# Substitutions in a minibinder against a carboxymuconolactone decarboxylase-like protein

The chemical problem here is a mixed surface. The target, a carboxymuconolactone decarboxylase-like domain-containing protein from leotiomyceta, offers a greasy aromatic spot with acidic side chains on one side and a cluster of basic ones nearby. A binder has to bury nonpolar surface on the first while matching charges around it. The structures and every verdict on binding below were computed; nothing was measured in a laboratory.

Target sequence: MANSSRTMPQSQPSIKGDFNTSYTAANISKSAAPYDFTFFSDLKVKLDNADPTYLKPFSYALLVMSSNFEQSACSGNGLTILQSVMFCAQRRGDLVGLWFQDLIANEKSVDPREVFKIIREAIAVAYPFIGLPNCVPACFGLIGVLHELEIDINEDRRRATVLQEDFLTKGLDTRQKIYRGVGNPEVHLMLKKYFPDMTYATDTFIFGYLATGSLDIFQMRQTELIIAASIIAMGATRQSRSHCKASMQLGNSEEVVSALIDTARQIADWNGQPLSDDIIVASLAEELKFNLANEETENERPSQ

Starting binder, 75 residues: RRRITEAELDEIVERLVDDILNNDDLSIVYEIGRELGRDESLVYIGRTMKKKGYTAAEMTDILRKLLEPHFEVVS

Computed backbone of the complex, before any changes:
């Protein structure tokens, strides 16, 4: 998407759909850095190389969903997902449609419909942490690309909406698995005591409906990496450190988490919104090790 | 990253261990934690060590591993 008449940058790529471009530009500054495919592609390569056997196969989720197993294993763009949520977290949801469009143009072997579904799922996981207004421009950018390609998405709701499903039970289970070893158990207890409606919604909707519901597409460690990418790229401090620990606990290596942080920092610097927190991954890994060695079982009484 | 000598790092760790062993409010742990952007987690770790009865030697080992990455240690 191009900024309109007041900004004098180099020519901007655009999405040619019939959608009102104000929907995709509503939350960006007129002085915002223009879309830069080369820069984002270079970042993708660096992040992928932190763990090529793990990070590149985010595209294997696409292959599993399509039931076509014979596609090239190394042609995927798993980090398109992580960068897309980082764009949203940086209030640059306007970049997501352009990034999606360029991904499709450079990876002829992948079905655009399947790439859209994966990015859509990542946004669904991430938006409660980022905020809906920061994600909506990304949604309309993606829709615009689908319209340009004349792709109809049939109604394909993946999650049940019937009241019979126990989202609270699922949410508490997923939350426990994500935050195992993170420390600070009193945070959830204090929120539950003083903000019970928000905590119920968080446990049920964010962790039960959205995060647990993502697990037929993503591994839990991938869902958490999407959440961590979002929180880090927002510039959070304590929550960023907590989610680095959660990511490592679920099986993301220090190298992957460090690469995630570096990618978010470079996007933020590029965007003119630098991240202020200095995240020391090696120290967080030692904290996690300590916390896991000293964790209490579910049935033990917490002590003061 | 702040440059620090081995002796200075040893002193910081010693102050943390002494605070955990001798003071219920862990005010030194909190103060040093704030300087490192880790006040919440360092206090939590200190309380856990105190509750679980860690020895001074065990605390020293763990706290050094936690703190050392925050510094560029020089001789």

On the target, F290 is the aromatic spot, E286 and E287 are the acids, and R238, R241 and K245 are the bases. The binder meets them mainly with helix 3 (around residues 38 to 52) and helix 4 (around 62 to 70). Each candidate below was compared with the reference, meaning the best design up to that point, which at first was the starting binder.

1. The first candidate carried Y44F. Y44 sits on binder helix 3, where its ring rested against the target's G183 and P185. The substitution removes only the hydroxyl. It was predicted to be neutral, and the reference stayed as it was. F44 kept the same two target neighbors, which suggests that the ring matters here and the hydroxyl adds little.

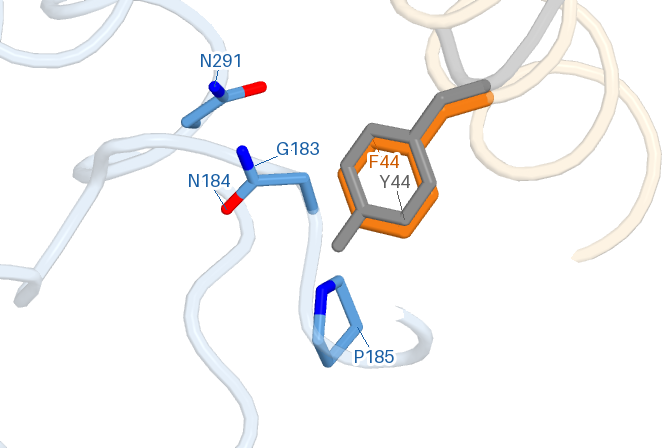
Close-up of Y44F, with the old side chain in gray, the new one in orange and the target's G183, N184, P185 and N291 in blue. Only one of the repeated predictions is pictured each time, with dashes for its possible hydrogen bonds; the text counts only contacts that most of the models share.

2. Next came I45Y, one turn further along helix 3. I45 was packed against the target's E287 and F290. The larger, more polar tyrosine was predicted to weaken binding, so the reference was kept. On paper Y45 gained contacts: it hydrogen-bonded to E287 and N291 of the target and packed on both, as well as on F290. The contacts therefore don't explain the loss; a poorer fit for the bulkier side chain is one possibility.

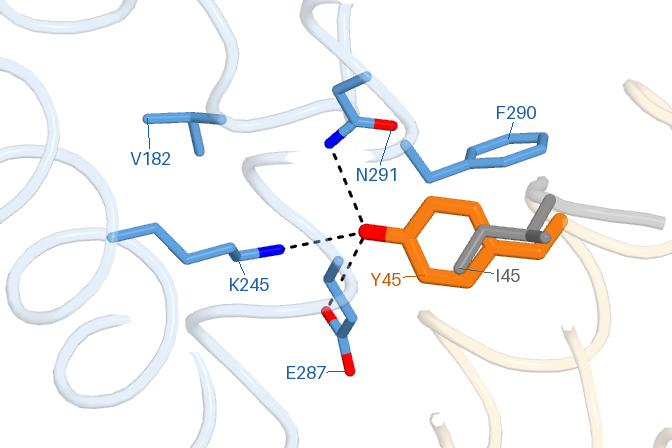
Close-up of I45Y, with the target's V182, K245, E287, F290 and N291.

3. This candidate tested K65M on helix 4. K65 lay along the target's E286, with the like-charged K289 of the target also close. The swap, which trades a positive charge for a neutral, nonpolar chain, was expected to hurt, and the reference did not change. M65 made only slight contact with E286, and the binder's Y54 no longer packed on the target's N294. A likely reason is the lost attraction between lysine and the acidic E286.

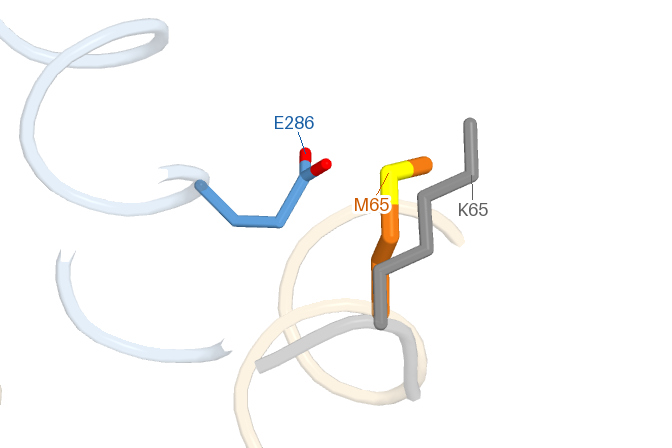
Close-up of K65M, with the target's E286.

4. I45F returned to the isoleucine that packs on the target's E287 and F290, this time with an aromatic ring that has no hydroxyl. It was predicted to be deleterious, and the reference stood. F45 still touched E287 and F290, but the whole binder shifted. R38 lost its hydrogen bond to the target's S283, E40 no longer packed on R238, and G37's backbone hydrogen bond to R241 disappeared. The ring's extra bulk may have caused the shift.

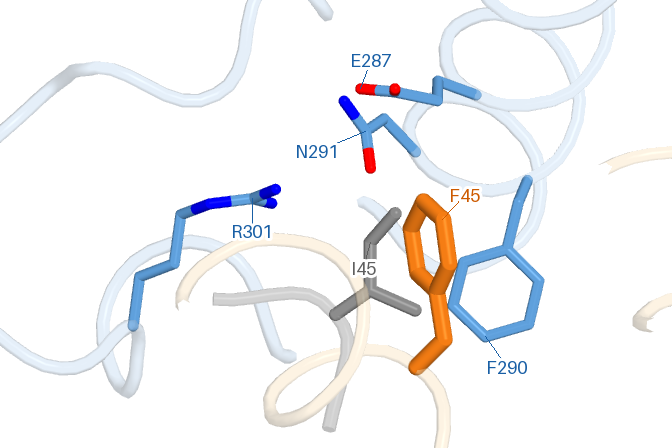
Close-up of I45F, with the target's E287, F290, N291 and R301.

5. I45Q kept roughly the size of isoleucine at that same position but made the side chain polar. Binding was predicted to weaken by a large margin, and the reference was retained. Q45 still packed on the target's E287 and F290, while the binder's Y54 lost its packing on N294. Since size changed little, the probable cost is placing a polar amide where a nonpolar chain had been against the aromatic F290.

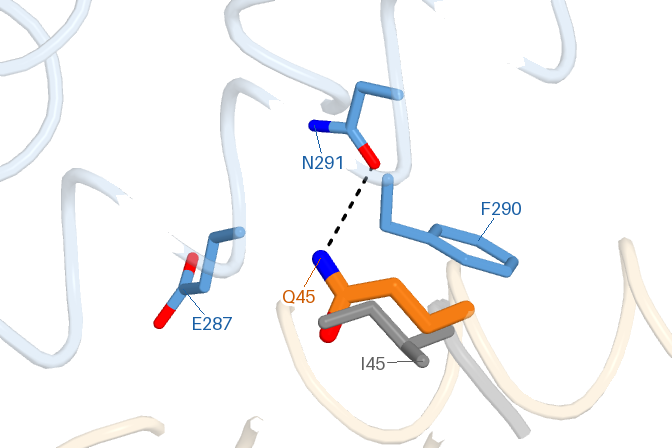
Close-up of I45Q, with the target's E287, F290 and N291.

6. E40I replaced an acid on helix 3. E40 formed a salt bridge with the target's R238, packed on it, and hydrogen-bonded to the target's N184. The substitution was predicted to weaken binding, leaving the reference in place. I40 only grazed the target's S283 and E287, and the contacts with R238 and N184 were gone. The simplest inference is that isoleucine cannot replace the charge pairing with R238.

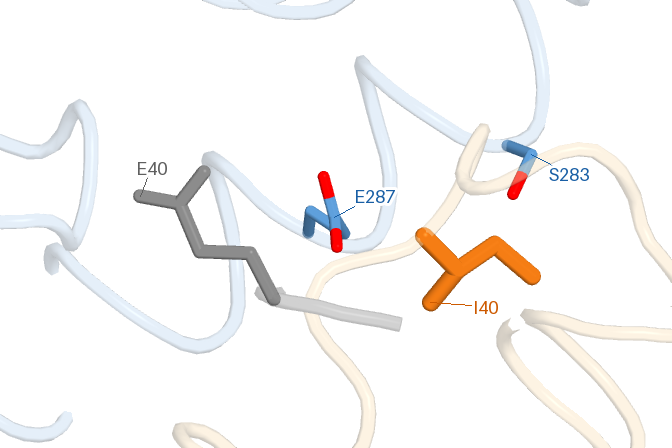
Close-up of E40I, with the old binder laid onto the new pose and the target's S283 and E287 drawn.

7. In M49Y, the changed residue was a helix 3 methionine that packed on the target's F290. Tyrosine at this position was expected to hurt badly, and the reference was not replaced. The modelling did not settle on a trustworthy placement for this candidate, so no new contacts can be read from it. A rigid, bulkier ring may simply not fit where the flexible methionine did.

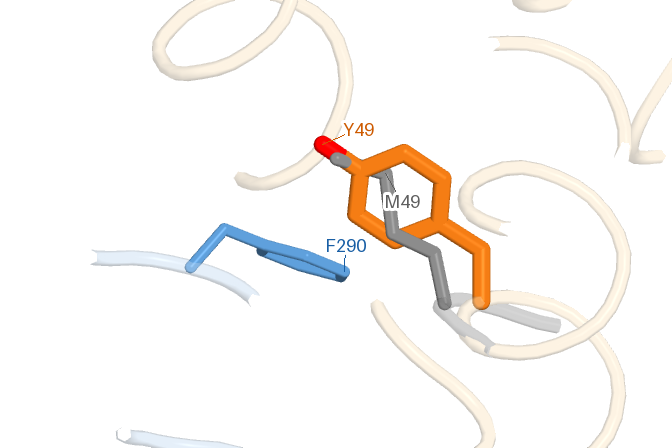
Close-up of M49Y, with the target's F290.

8. K51R swapped one basic residue for another near the end of helix 3, where K51 made only marginal contact with the target's S303. The change was predicted to be neutral, and the reference carried on. R51 now lay against the target's R301, a pairing of like charges, while the neighboring K52 picked up packing on the target's N294. With the charge unchanged and contacts sparse at the outset, a small effect is unsurprising.

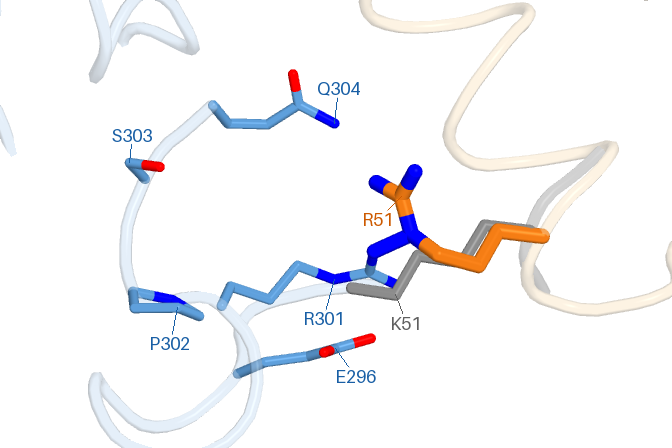
Close-up of K51R, with the target's E296, R301, P302, S303 and Q304.

9. M49K went back to the methionine on the target's F290 and put a charged side chain of similar length there. It was predicted to be strongly deleterious, so the reference remained. Once again the model gave no dependable placement, and the new contacts are unknown. Because lysine is about as long as methionine, its charge is the more likely problem beside a nonpolar aromatic residue.

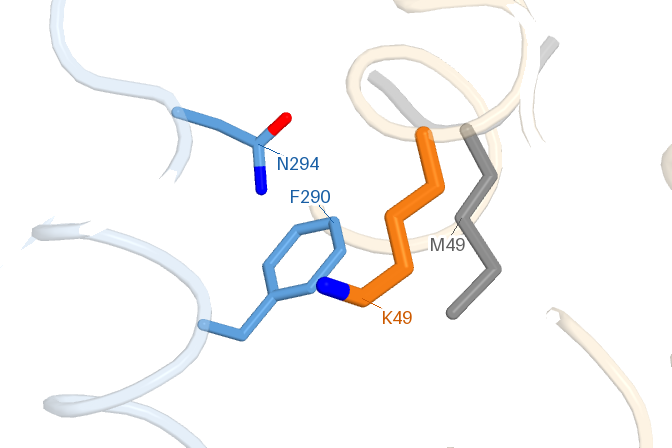
Close-up of M49K, with the variant laid onto the earlier design's pose and the target's F290 and N294 drawn.

10. S41D put an acid on helix 3, where S41 had hydrogen-bonded to the target's E287. This candidate was predicted to strengthen binding, and it became the new reference. D41 formed a salt bridge with the target's K245, though it also sat close to the like-charged E287. The binder's D39 gained a salt bridge with R238, while K52 lost its hydrogen bond to the backbone of N294. The likely benefit is the added negative charge near the target's basic cluster, apparently outweighing the repulsion from E287.

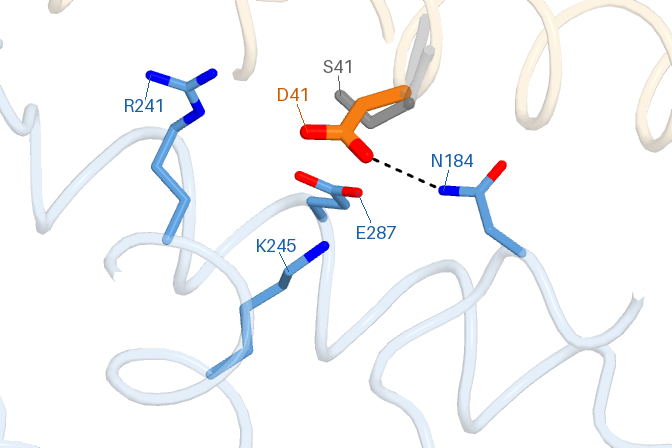
Close-up of S41D, with the target's N184, R241, K245 and E287.

11. On the S41D background, I62Y enlarged a helix 4 isoleucine that packed on the target's F290. The substitution was expected to hurt by a wide margin, and the S41D reference was kept. Y62 still packed on F290, but around it L66 gave up packing on the target's E286 for S283, and P69 lost its contact with S283. Tyrosine's extra size and its hydroxyl are both plausible causes; this one variant can't separate them.

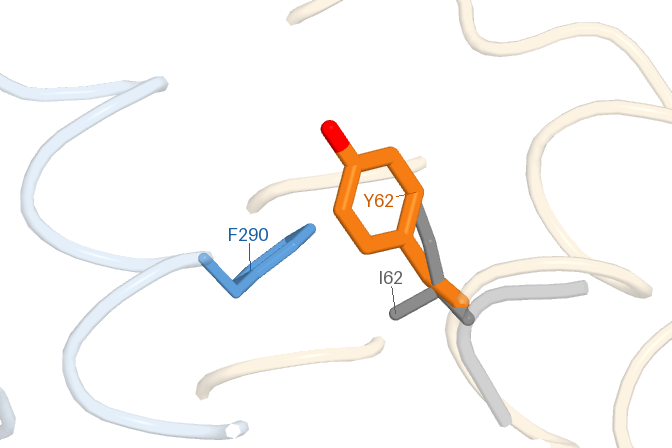
Close-up of I62Y, with the target's F290.

12. Y54S cut back a loop tyrosine that packed on the target's F290 and N294 and hydrogen-bonded to N294. The prediction was weaker binding, and the reference held. S54 had no lasting contact with the target, although the binder's K52 gained a hydrogen bond to N294. Serine is too small to replace the surface that the aromatic ring had covered, which probably accounts for the loss.

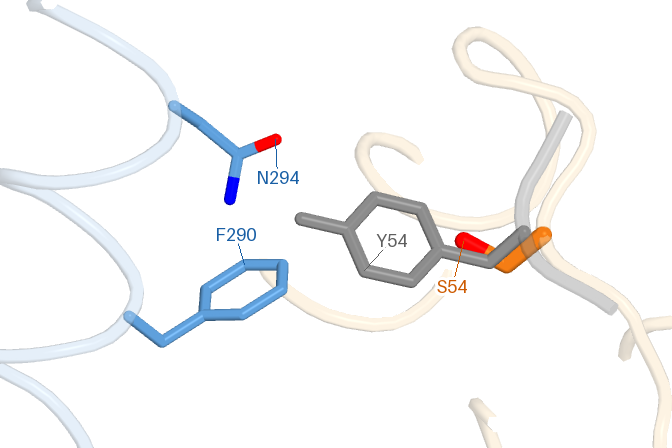
Close-up of Y54S, with the target's F290 and N294.

13. R38I changed the arginine at the start of helix 3. In the reference, R38 had a salt bridge with the target's E287 and a hydrogen bond to S283, but it also packed against the like-charged R241. The substitution was predicted to be beneficial, and S41D plus R38I became the new reference. I38 kept only the packing on R241. Meanwhile the binder's D41 gained a salt bridge with R241, and G37 lost its backbone hydrogen bond to it. Relief of the arginine-arginine repulsion is a reasonable explanation.

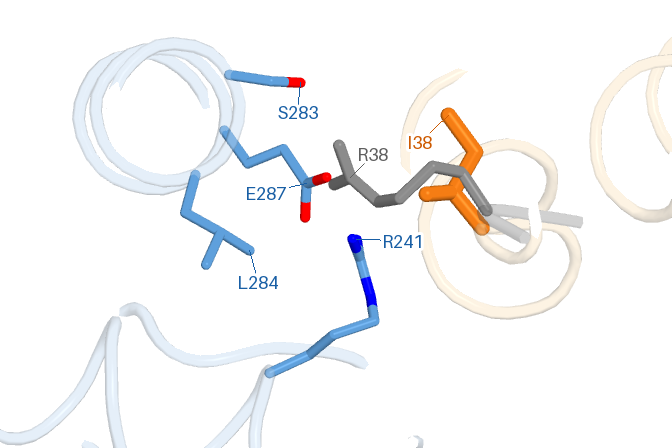
Close-up of R38I, with the target's R241, S283, L284 and E287.

14. G46A added a methyl group on helix 3, at a glycine with no lasting contact with the target. It was predicted to make no real difference, and the reference was unchanged. A46 did not touch the target either. Elsewhere, the binder's E58 gained a salt bridge with the target's R301, while K65 came near the like-charged K289. A small change away from the contacts would be expected to matter little.

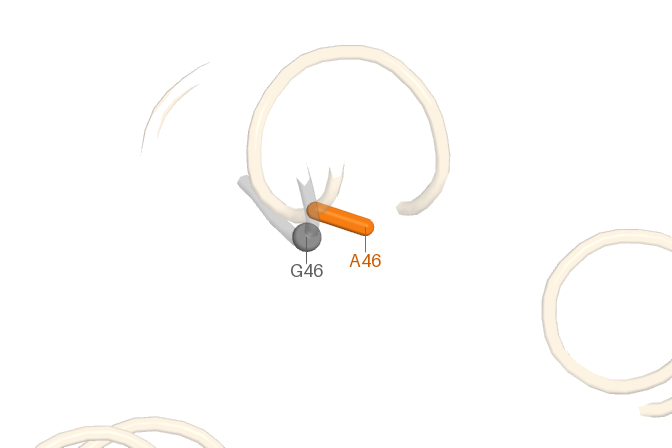
Close-up of G46A, where no target residue is close enough to be drawn.

The best design overall was therefore the starting binder with S41D and R38I, predicted to bind far better than the start.

Final binder: RRRITEAELDEIVERLVDDILNNDDLSIVYEIGRELGIDEDLVYIGRTMKKKGYTAAEMTDILRKLLEPHFEVVS

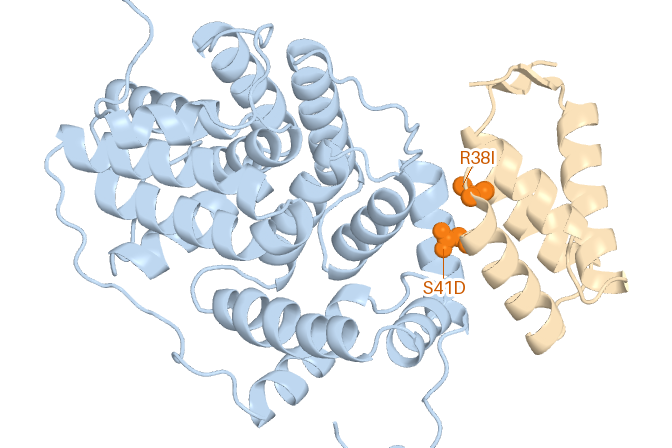
The whole final complex, with the target in pale blue, the binder in pale orange and the side chains that differ from the start as orange spheres.

What does this target want? Around its F290, the predictions favor nonpolar side chains of the right size: isoleucine at binder positions 45 and 62, and methionine at 49. Polar or charged replacements and bulkier rings all did worse where they were tried there, even when contacts with F290 survived. Y54 is the useful aromatic at the edge of this patch, and position 44 also suits a ring, with or without its hydroxyl.

Around the target's R238, R241 and K245, the predictions favor acids at binder positions 40 and 41. Position 38, beside R241, did better with isoleucine than with arginine, though this was tested only with D41 already present. Near the target's E286, lysine at 65 looks worth keeping. Positions 46 and 51 tolerated the conservative changes tried. The main things to avoid are polarity or extra bulk against F290, loss of the acid facing R238, and a positive charge pressed against R241. T48, L66, P69 and H70 also touch the target in the final model, but they were never varied, so their importance remains open.